# A nanobody against a DjlA N-terminal domain-containing protein

The target, a bacterial co-chaperone DjlA N-terminal domain-containing protein: MGIKTKTIAPFIAAAATAQGAYDEIAQECVADLAEELELNDLQKEVEAAFKKIEKLSDDDFDAYLEEAAKAVKAGEKEATLLISLQVLASDGVITADEMENYFAFAELLGIDDEKASELFDDFVEEADDLEIEA

The starting nanobody, of 122 residues: EVQLVESGGGVVQPGRSLRLSCAASGFFIRNYAVHWVRQAPGKGLEWIGNINHLGGTNYNPSLKSLVTISRDDSTNTLYLQMNSLRAEDTAIYYCARPRGYYKYSGLNFAYWGKGTLVTVSS

Folding the sequences together gives this model.
Amino acid sequence: MGIKTKTIAPFIAAAATAQGAYDEIAQECVADLAEELELNDLQKEVEAAFKKIEKLSDDDFDAYLEEAAKAVKAGEKEATLLISLQVLASDGVITADEMENYFAFAELLGIDDEKASELFDDFVEEADDLEIEA
Amino acid sequence: EVQLVESGGGVVQPGRSLRLSCAASGFFIRNYAVHWVRQAPGKGLEWIGNINHLGGTNYNPSLKSLVTISRDDSTNTLYLQMNSLRAEDTAIYYCARPRGYYKYSGLNFAYWGKGTLVTVSS
């Protein structure tokens, strides 16, 4: 209950961009999220957000994510962050750039570094075959 | 809020070493790749290197034999060790942090320190 497609799609698309492309692995991750979260339009909204992000300047991209973060309800911020992490980890590897991206999303969502670190560590501990690279 | 403050610059003789510091506040320095960048008089910005959150370092290939970047997480401070300084190393040295969310943008850093001047002169 509660999480809306339009609210989370920008974060998912930005996370997929961090992996270099919205490829088949990322698309499968989004399809799984759509089923798990019962969000019928998620794949469509993420694809639209990804195409928009590709055309934005750096400043316009920053503004886009800032506005998306303002739309996230206080009770949905941690869930939004963890959904983003699932996308960042979708290929089984979290790179140093993707970890930084995660903390930047946390900062944007107003989640302090201590809480964000706790959530990250819990995610890694629960994951199968997840690799962290420097 | 997010702030970066460089220190340790000054006048040094050629061949000497110098360590610069960058004190960070408003974020945990271990959570970002924080960079050193310099600007020599009349020149553009030159990337020196970074240290990522896992302690891995990356250096400008032209400088990697002359510099070492390190970090002290307990004091939230970034360091740049420079050795065998030459007159061409005279520059304003900045530390910089990206926004962190990825997009193909090069060296477009969101947060910069004020810089610290290093002058290599006899």
């Amino acid at each position: 209950m509660g999480i809306k497609t339009k609210t989370i799609a920008p974060f998912i698309a930005a996370a997929a961009t961090a992996q270099g492309a919205y490829d088949e692995i990322a698309q499968e991750c989004v399809a799984d999220l759509a089923e798990e979260l019962e969000l019928n339009d998620l794949q469509k909204e993420v694809e639209a957000a990804f195409k928009k992000i590709e055309k934005l300047s750096d400043d316009d991209f920053d503004a886009y994510l800032e506005e998306a973060a303002k739309a996230v309800k206080a009770g949905e911020k941690e869930a939004t962050l963890l959904i983003s992490l699932q996308v960042l980890a979708s290929d089984g590897v979290i790179t140093a750039d993707e970890m930084e991206n995660y903390f930047a999303f946390a900062e944007l969502l107003g989640i302090d570094d201590e809480k964000a670190s706790e959530l990250f560590d819990d995610f890694v501990e629960e994951a199968d075959d997840l690799e962290i690279e420097a | 809020e997010v702030q970066l403050v460089e220190s340790g610059g000054g006048v040094v003789q050629p061949g000497r070493s110098l360590r610069l510091s960058c004190a960070a506040s408003g974020f945990f320095i271990r959570n970002y790749a924080v960079h050193w960048v310099r600007q020599a008089p009349g020149k553009g910005l030159e990337w020196i290197g970074n240290i990522n959150h896992l302690g891995g370092t990356n250096y400008n290939p032209s400088l990697k034999s002359l510099v070492t970047i390190s970090r002290d997480d307990s004091t939230n401070t970034l360091y740049l060790q420079m050795n065998s300084l030459r007159a061409e190393d005279t520059a304003i040295y900045y530390c910089a942090r990206p926004r962190g969310y990825y997009k193909y943008s090069g060296l477009n850093f969101a947060y910069w320190g004020k810089g610290t001047l290093v002058t290599v002169s006899s």

The site is largely helical. It combines acidic target residues, including D58, D62, E100, E107 and D113, with a nonpolar patch formed by F61, L65, A104, F105 and L108. All three of the nanobody's binding loops, CDR1 to CDR3, touch the target.

The structures and binding outcomes described here are predictions, with no experimental measurements behind them. Numbering is sequential along each chain and follows no antibody scheme. Each variant is made from, and compared with, the best design so far, called the parent.

## CDR3 and the surface around target F61 and N101

The first variant carries Y102→R, in CDR3. The tyrosine rests against target T17 and A18, and its backbone hydrogen-bonds to target N101. Predicted affinity increases, and the mutation is kept. The arginine lies along target D58 and F61 and forms salt bridges with D58 and D62. Binder G100 takes over the bond to target N101, while binder K103 loses its contacts with target I53 and F61 and its bond to L56. Placing a positive charge between two carboxylates probably outweighs those losses.

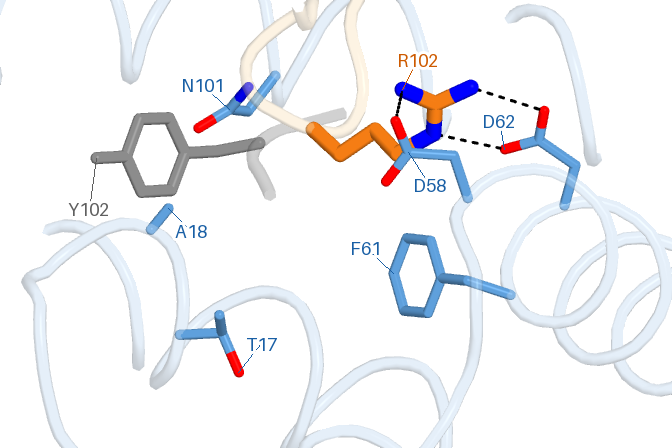
Y102→R, with the old side chain in gray, the new one in orange, and target T17, A18, D58, F61, D62 and N101 in blue. Each close-up shows one of several predicted models, with close polar atoms joined by dashes; the text goes by what most predictions agree on, which may be fewer bonds.

The next variant pairs L54→R in CDR2 with Y101→R in CDR3. The leucine touches target A96 and A134, while the tyrosine covers the nonpolar patch and hydrogen-bonds to target D62. The modelled interface is far worse than the parent's, and both mutations are dropped. No reliable binding geometry emerges. Burying a charge in the nonpolar patch is a plausible cause, but either arginine could be responsible.

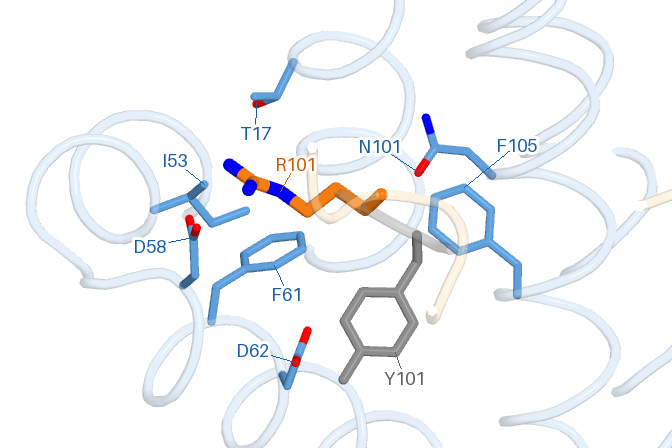
Y101→R, shown with target T17, I53, D58, F61, D62, N101 and F105.

G100→P replaces the glycine whose backbone bonds to target N101. This variant is predicted to be a far weaker binder, and the parent stands. The complex is too uncertain for contacts to be assigned. Proline adds bulk, restricts the backbone and lacks an amide hydrogen, any of which could upset the loop.

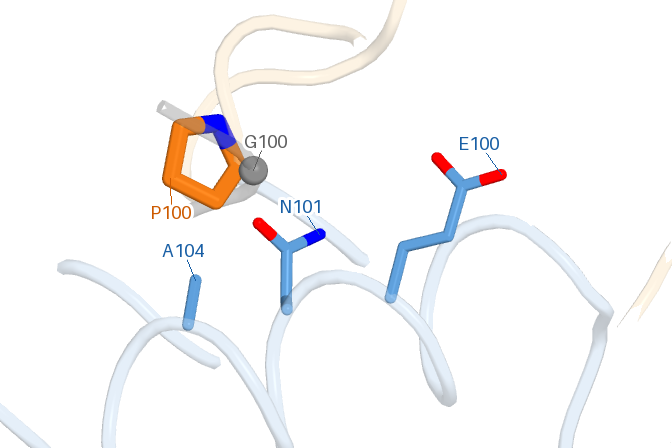
G100→P, shown with target E100, N101 and A104.

G100→N puts a polar side chain at the same point of contact with target N101. With this mutation, the nanobody is expected to bind far less strongly, so glycine stays. Again the nanobody cannot be placed with confidence. Asparagine retains the amide hydrogen, which suggests that glycine's small size or conformational freedom is what matters.

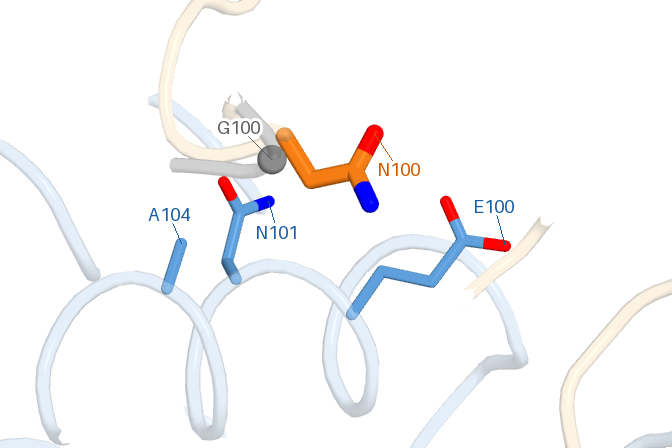
G100→N, shown with target E100, N101 and A104.

## The nonpolar patch and the surrounding contacts

H53→A in CDR2 comes together with Y101→W. The histidine leans on target M99, and the tyrosine occupies the nonpolar patch. Computed affinity rises, and both mutations pass into the parent. The tryptophan keeps the tyrosine's partners, including the hydrogen bond to target D62. Binder A53 touches target M99 and E100 and bonds to E100 through its backbone. Binder L54 reaches target I132, while binder Y32 loses its contact with E100. A smaller residue may let CDR2 settle closer, although the gain cannot be assigned to either mutation alone.

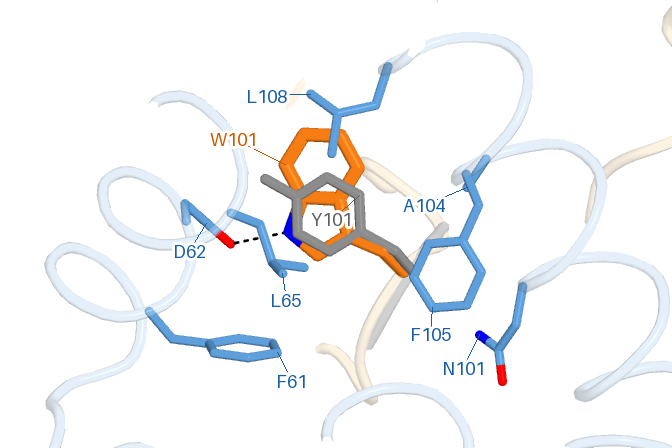
Y101→W, shown with target F61, D62, L65, A104, F105 and L108.

F27→L in CDR1 is combined with R102→G. The phenylalanine only grazes target E107 and D113, whereas the arginine pairs with target D58 and D62 and lies against F61. The predicted interface is worse than the parent's, and neither mutation is kept. The leucine brushes D113, and the glycine scarcely reaches F61. The lost salt bridges are the likeliest explanation, but CDR1 contacts also shift, and the two effects are not separated.

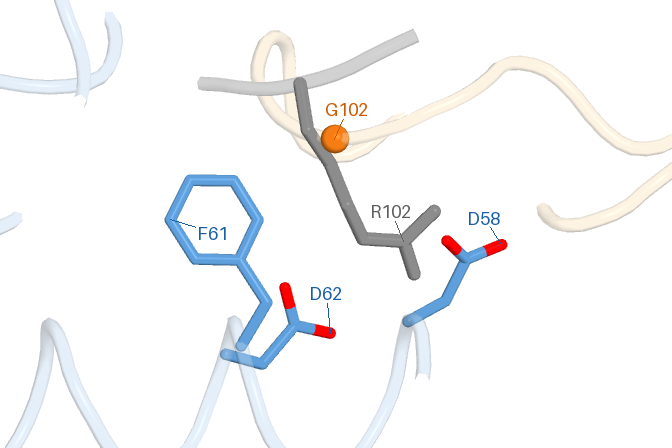
R102→G, shown with target D58, F61 and D62.

R99→W changes a CDR3 arginine that forms salt bridges with target D62 and E66. The result is a weaker predicted binder, so arginine remains. The tryptophan makes only glancing contact with target A104, E107 and L108, and binder G100 loses its bond to target N101. New hydrogen bonds elsewhere apparently do not make up for the missing charge pairs.

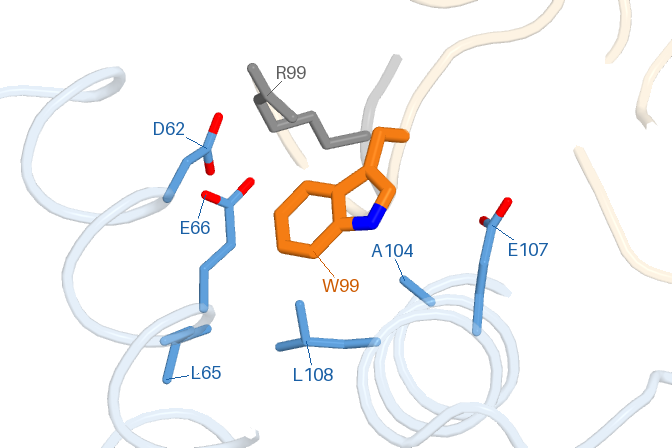
R99→W, shown with target D62, L65, E66, A104, E107 and L108.

Another variant joins N52→L in CDR2 with G100→K. The asparagine sits against target A96, and the glycine bonds to target N101. Bearing both mutations, the nanobody is predicted to bind far less strongly, and the parent is retained. There is no dependable model of the contacts. The outcome fits a need for glycine at position 100 and leaves the effect of N52→L unknown.

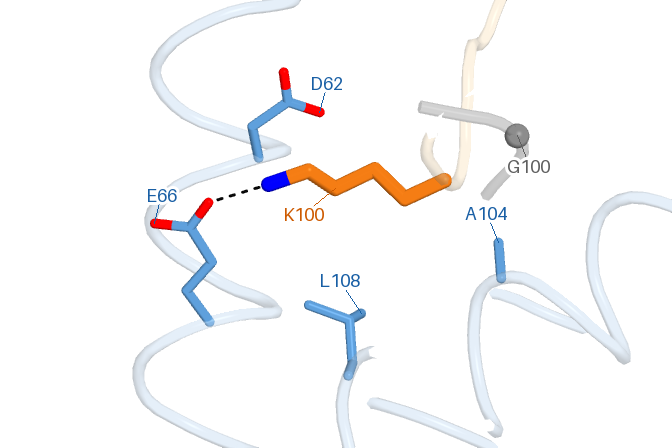
G100→K, shown with target D62, E66, A104 and L108.

F28→Q in CDR1 accompanies G100→T. The phenylalanine touches target D113 and bonds to it through the backbone, as the glycine does to target N101. Predicted affinity falls sharply, and the pair is set aside. The glutamine preserves both D113 contacts, though binder N31 loses its bond to that residue. The threonine merely skims target N101 and A104, and the backbone bond to N101 passes to binder W101. This suggests that a side chain at position 100 displaces the loop, without excluding a cost from F28→Q.

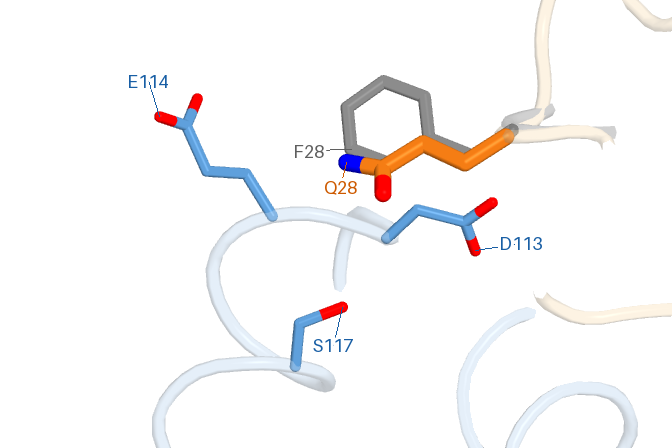
F28→Q, shown with target D113, E114 and S117.

W101→L alters the residue that covers the nonpolar patch and hydrogen-bonds to target D62. The modelled interface is better than the parent's, and leucine is carried forward. It touches the same target residues without the hydrogen bond. Binder R99 and R102 both lose their salt bridges to D62, but R102 gains bonds to the backbone of target L56 and S57, and binder Y104 settles against target D58. The patch seems not to require an aromatic ring, and a more compact side chain may let the rest of CDR3 fit better.

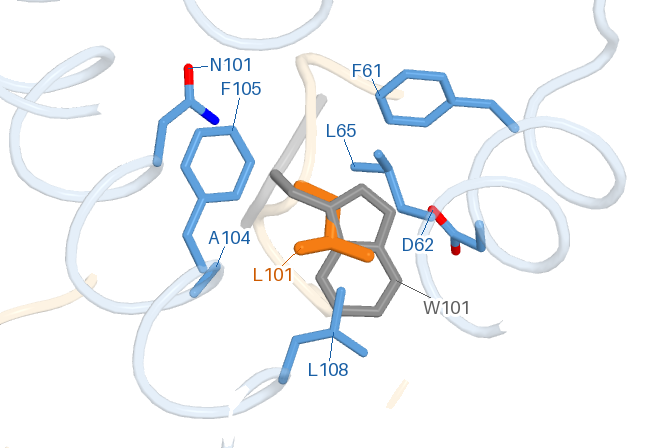
W101→L, shown with target F61, D62, L65, A104, F105 and L108.

## Polar contacts of CDR1 and CDR3

N31→Y in CDR1 is paired with R102→K. The asparagine touches target F103 and bonds to D113, while the arginine engages target L56, S57, D58 and F61. This variant is a far weaker binder by prediction, and both mutations are discarded. The tyrosine contacts target F103 and S117 but makes no bond to D113. The lysine turns toward target D97 and E100, and binder K103 loses its own salt bridge to D97. Charge alone may not replace arginine's broad, hydrogen-bonding guanidinium group, although the tyrosine may share the blame.

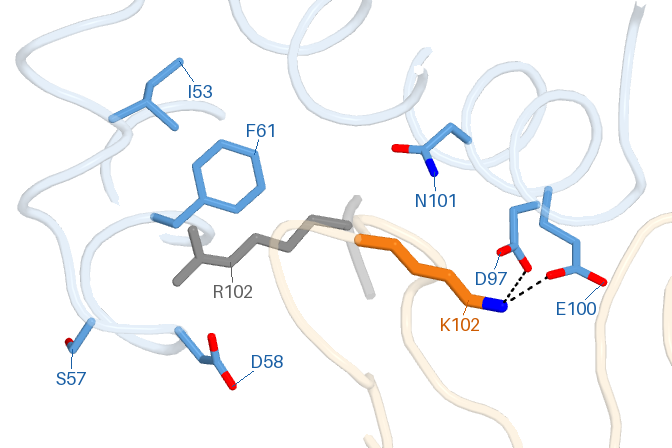
R102→K, shown with target S57, D58, F61, D97, E100 and N101.

R30→L replaces a CDR1 arginine in marginal contact with target M99 and S117. With leucine here, the nanobody is expected to bind with about the same strength, and the parent is unchanged. The leucine finds no lasting partner, so this side chain probably contributes little to the interface.

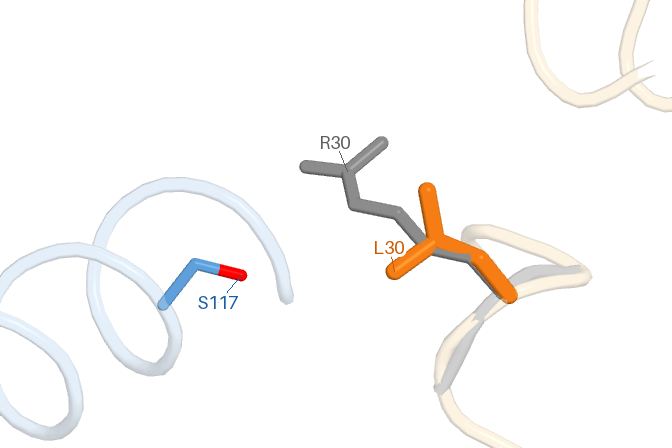
R30→L, shown with target S117.

F28→R changes a residue that lies against target D113 and E114, with a backbone bond to D113. Computed affinity is roughly maintained, and the parent keeps its phenylalanine. The arginine preserves these contacts and adds a salt bridge to E114. The new pair brings no evident benefit, perhaps because it only repays the cost of drawing both charges away from water.

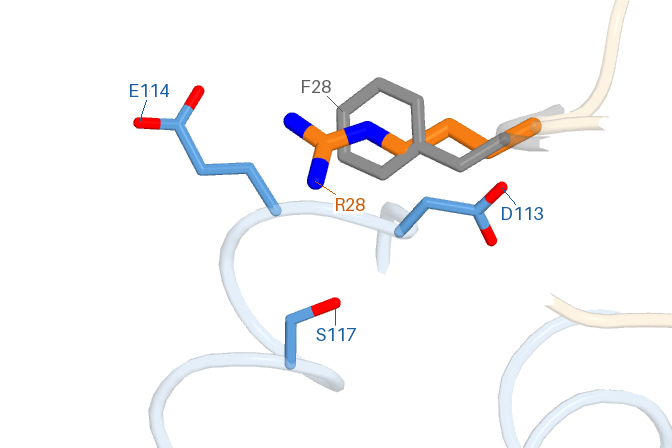
F28→R, shown with target D113, E114 and S117.

## CDR3 beside target D62 and E66

R99→L replaces an arginine whose salt bridge in the current parent is with target E66. The predicted interface is worse, and the mutation is not kept. The leucine rests against target D62, and binder S105 loses its hydrogen bonds to target D58. A nonpolar side chain is probably a poor match for this acidic stretch of helix.

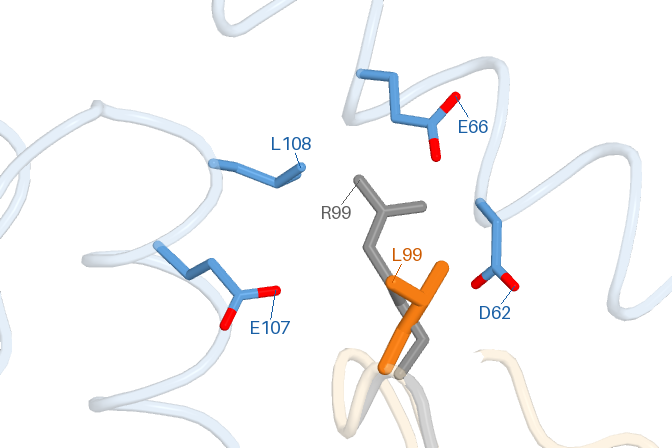
R99→L, shown with target D62, E66, E107 and L108.

R99→I exchanges the same partner of target E66 for a β-branched residue. The variant is predicted to be a weaker binder, and arginine stays. The isoleucine hardly reaches target D62, E66 and A104, and binder R102 loses its bond to target S57. Tryptophan, leucine and isoleucine differ in shape yet fare alike, which points to the missing positive charge.

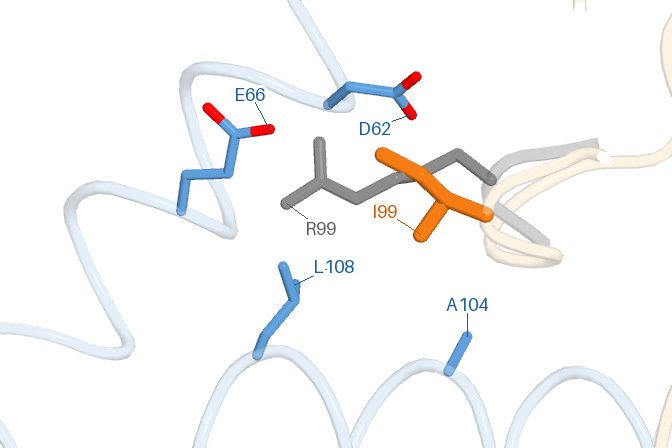
R99→I, shown with target D62, E66, A104 and L108.

## The whole interface

The best design of the series carries H53→A, Y101→L and Y102→R relative to the start. It is predicted to bind far better than the starting nanobody, and its interface is modelled with confidence.

Its sequence: EVQLVESGGGVVQPGRSLRLSCAASGFFIRNYAVHWVRQAPGKGLEWIGNINALGGTNYNPSLKSLVTISRDDSTNTLYLQMNSLRAEDTAIYYCARPRGLRKYSGLNFAYWGKGTLVTVSS

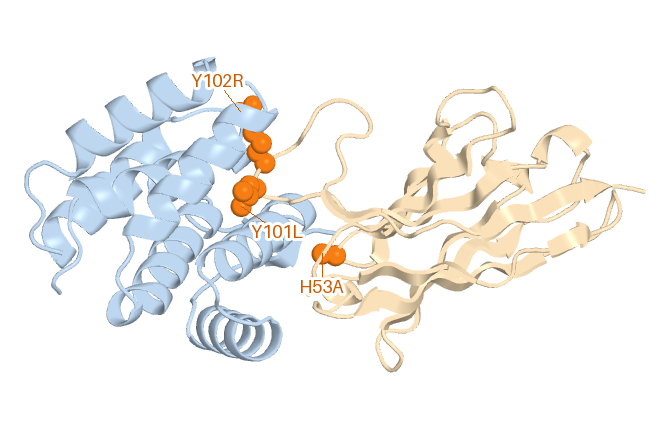
The final complex, with the target in pale blue, the binder in pale orange and the side chains that differ from the start as orange spheres.

The predictions favor a CDR3 that sets a hydrophobic side chain between two arginines. Binder position 101 covers the nonpolar patch, where leucine does better than tryptophan. Binder R99 pairs with target E66, and binder R102 holds target D58 and the adjacent backbone. Glycine at position 100 lets the loop's backbone bond to target N101.

The other loops supply supporting contacts. Binder A33 and A53 bond to target E100 through their backbones, though alanine at 53 is tested only alongside another mutation. Binder L54 lies against target A96, M99 and the C-terminal residues, and binder F28 and N31 bond to target D113. Arginine at 28 and leucine at 30 are tolerated without predicted gain.

The predictions disfavor every replacement tried for G100 and every nonpolar residue tried at 99. On the less certain evidence of paired mutations, they also argue against a charge at 101 and against glycine or lysine at 102.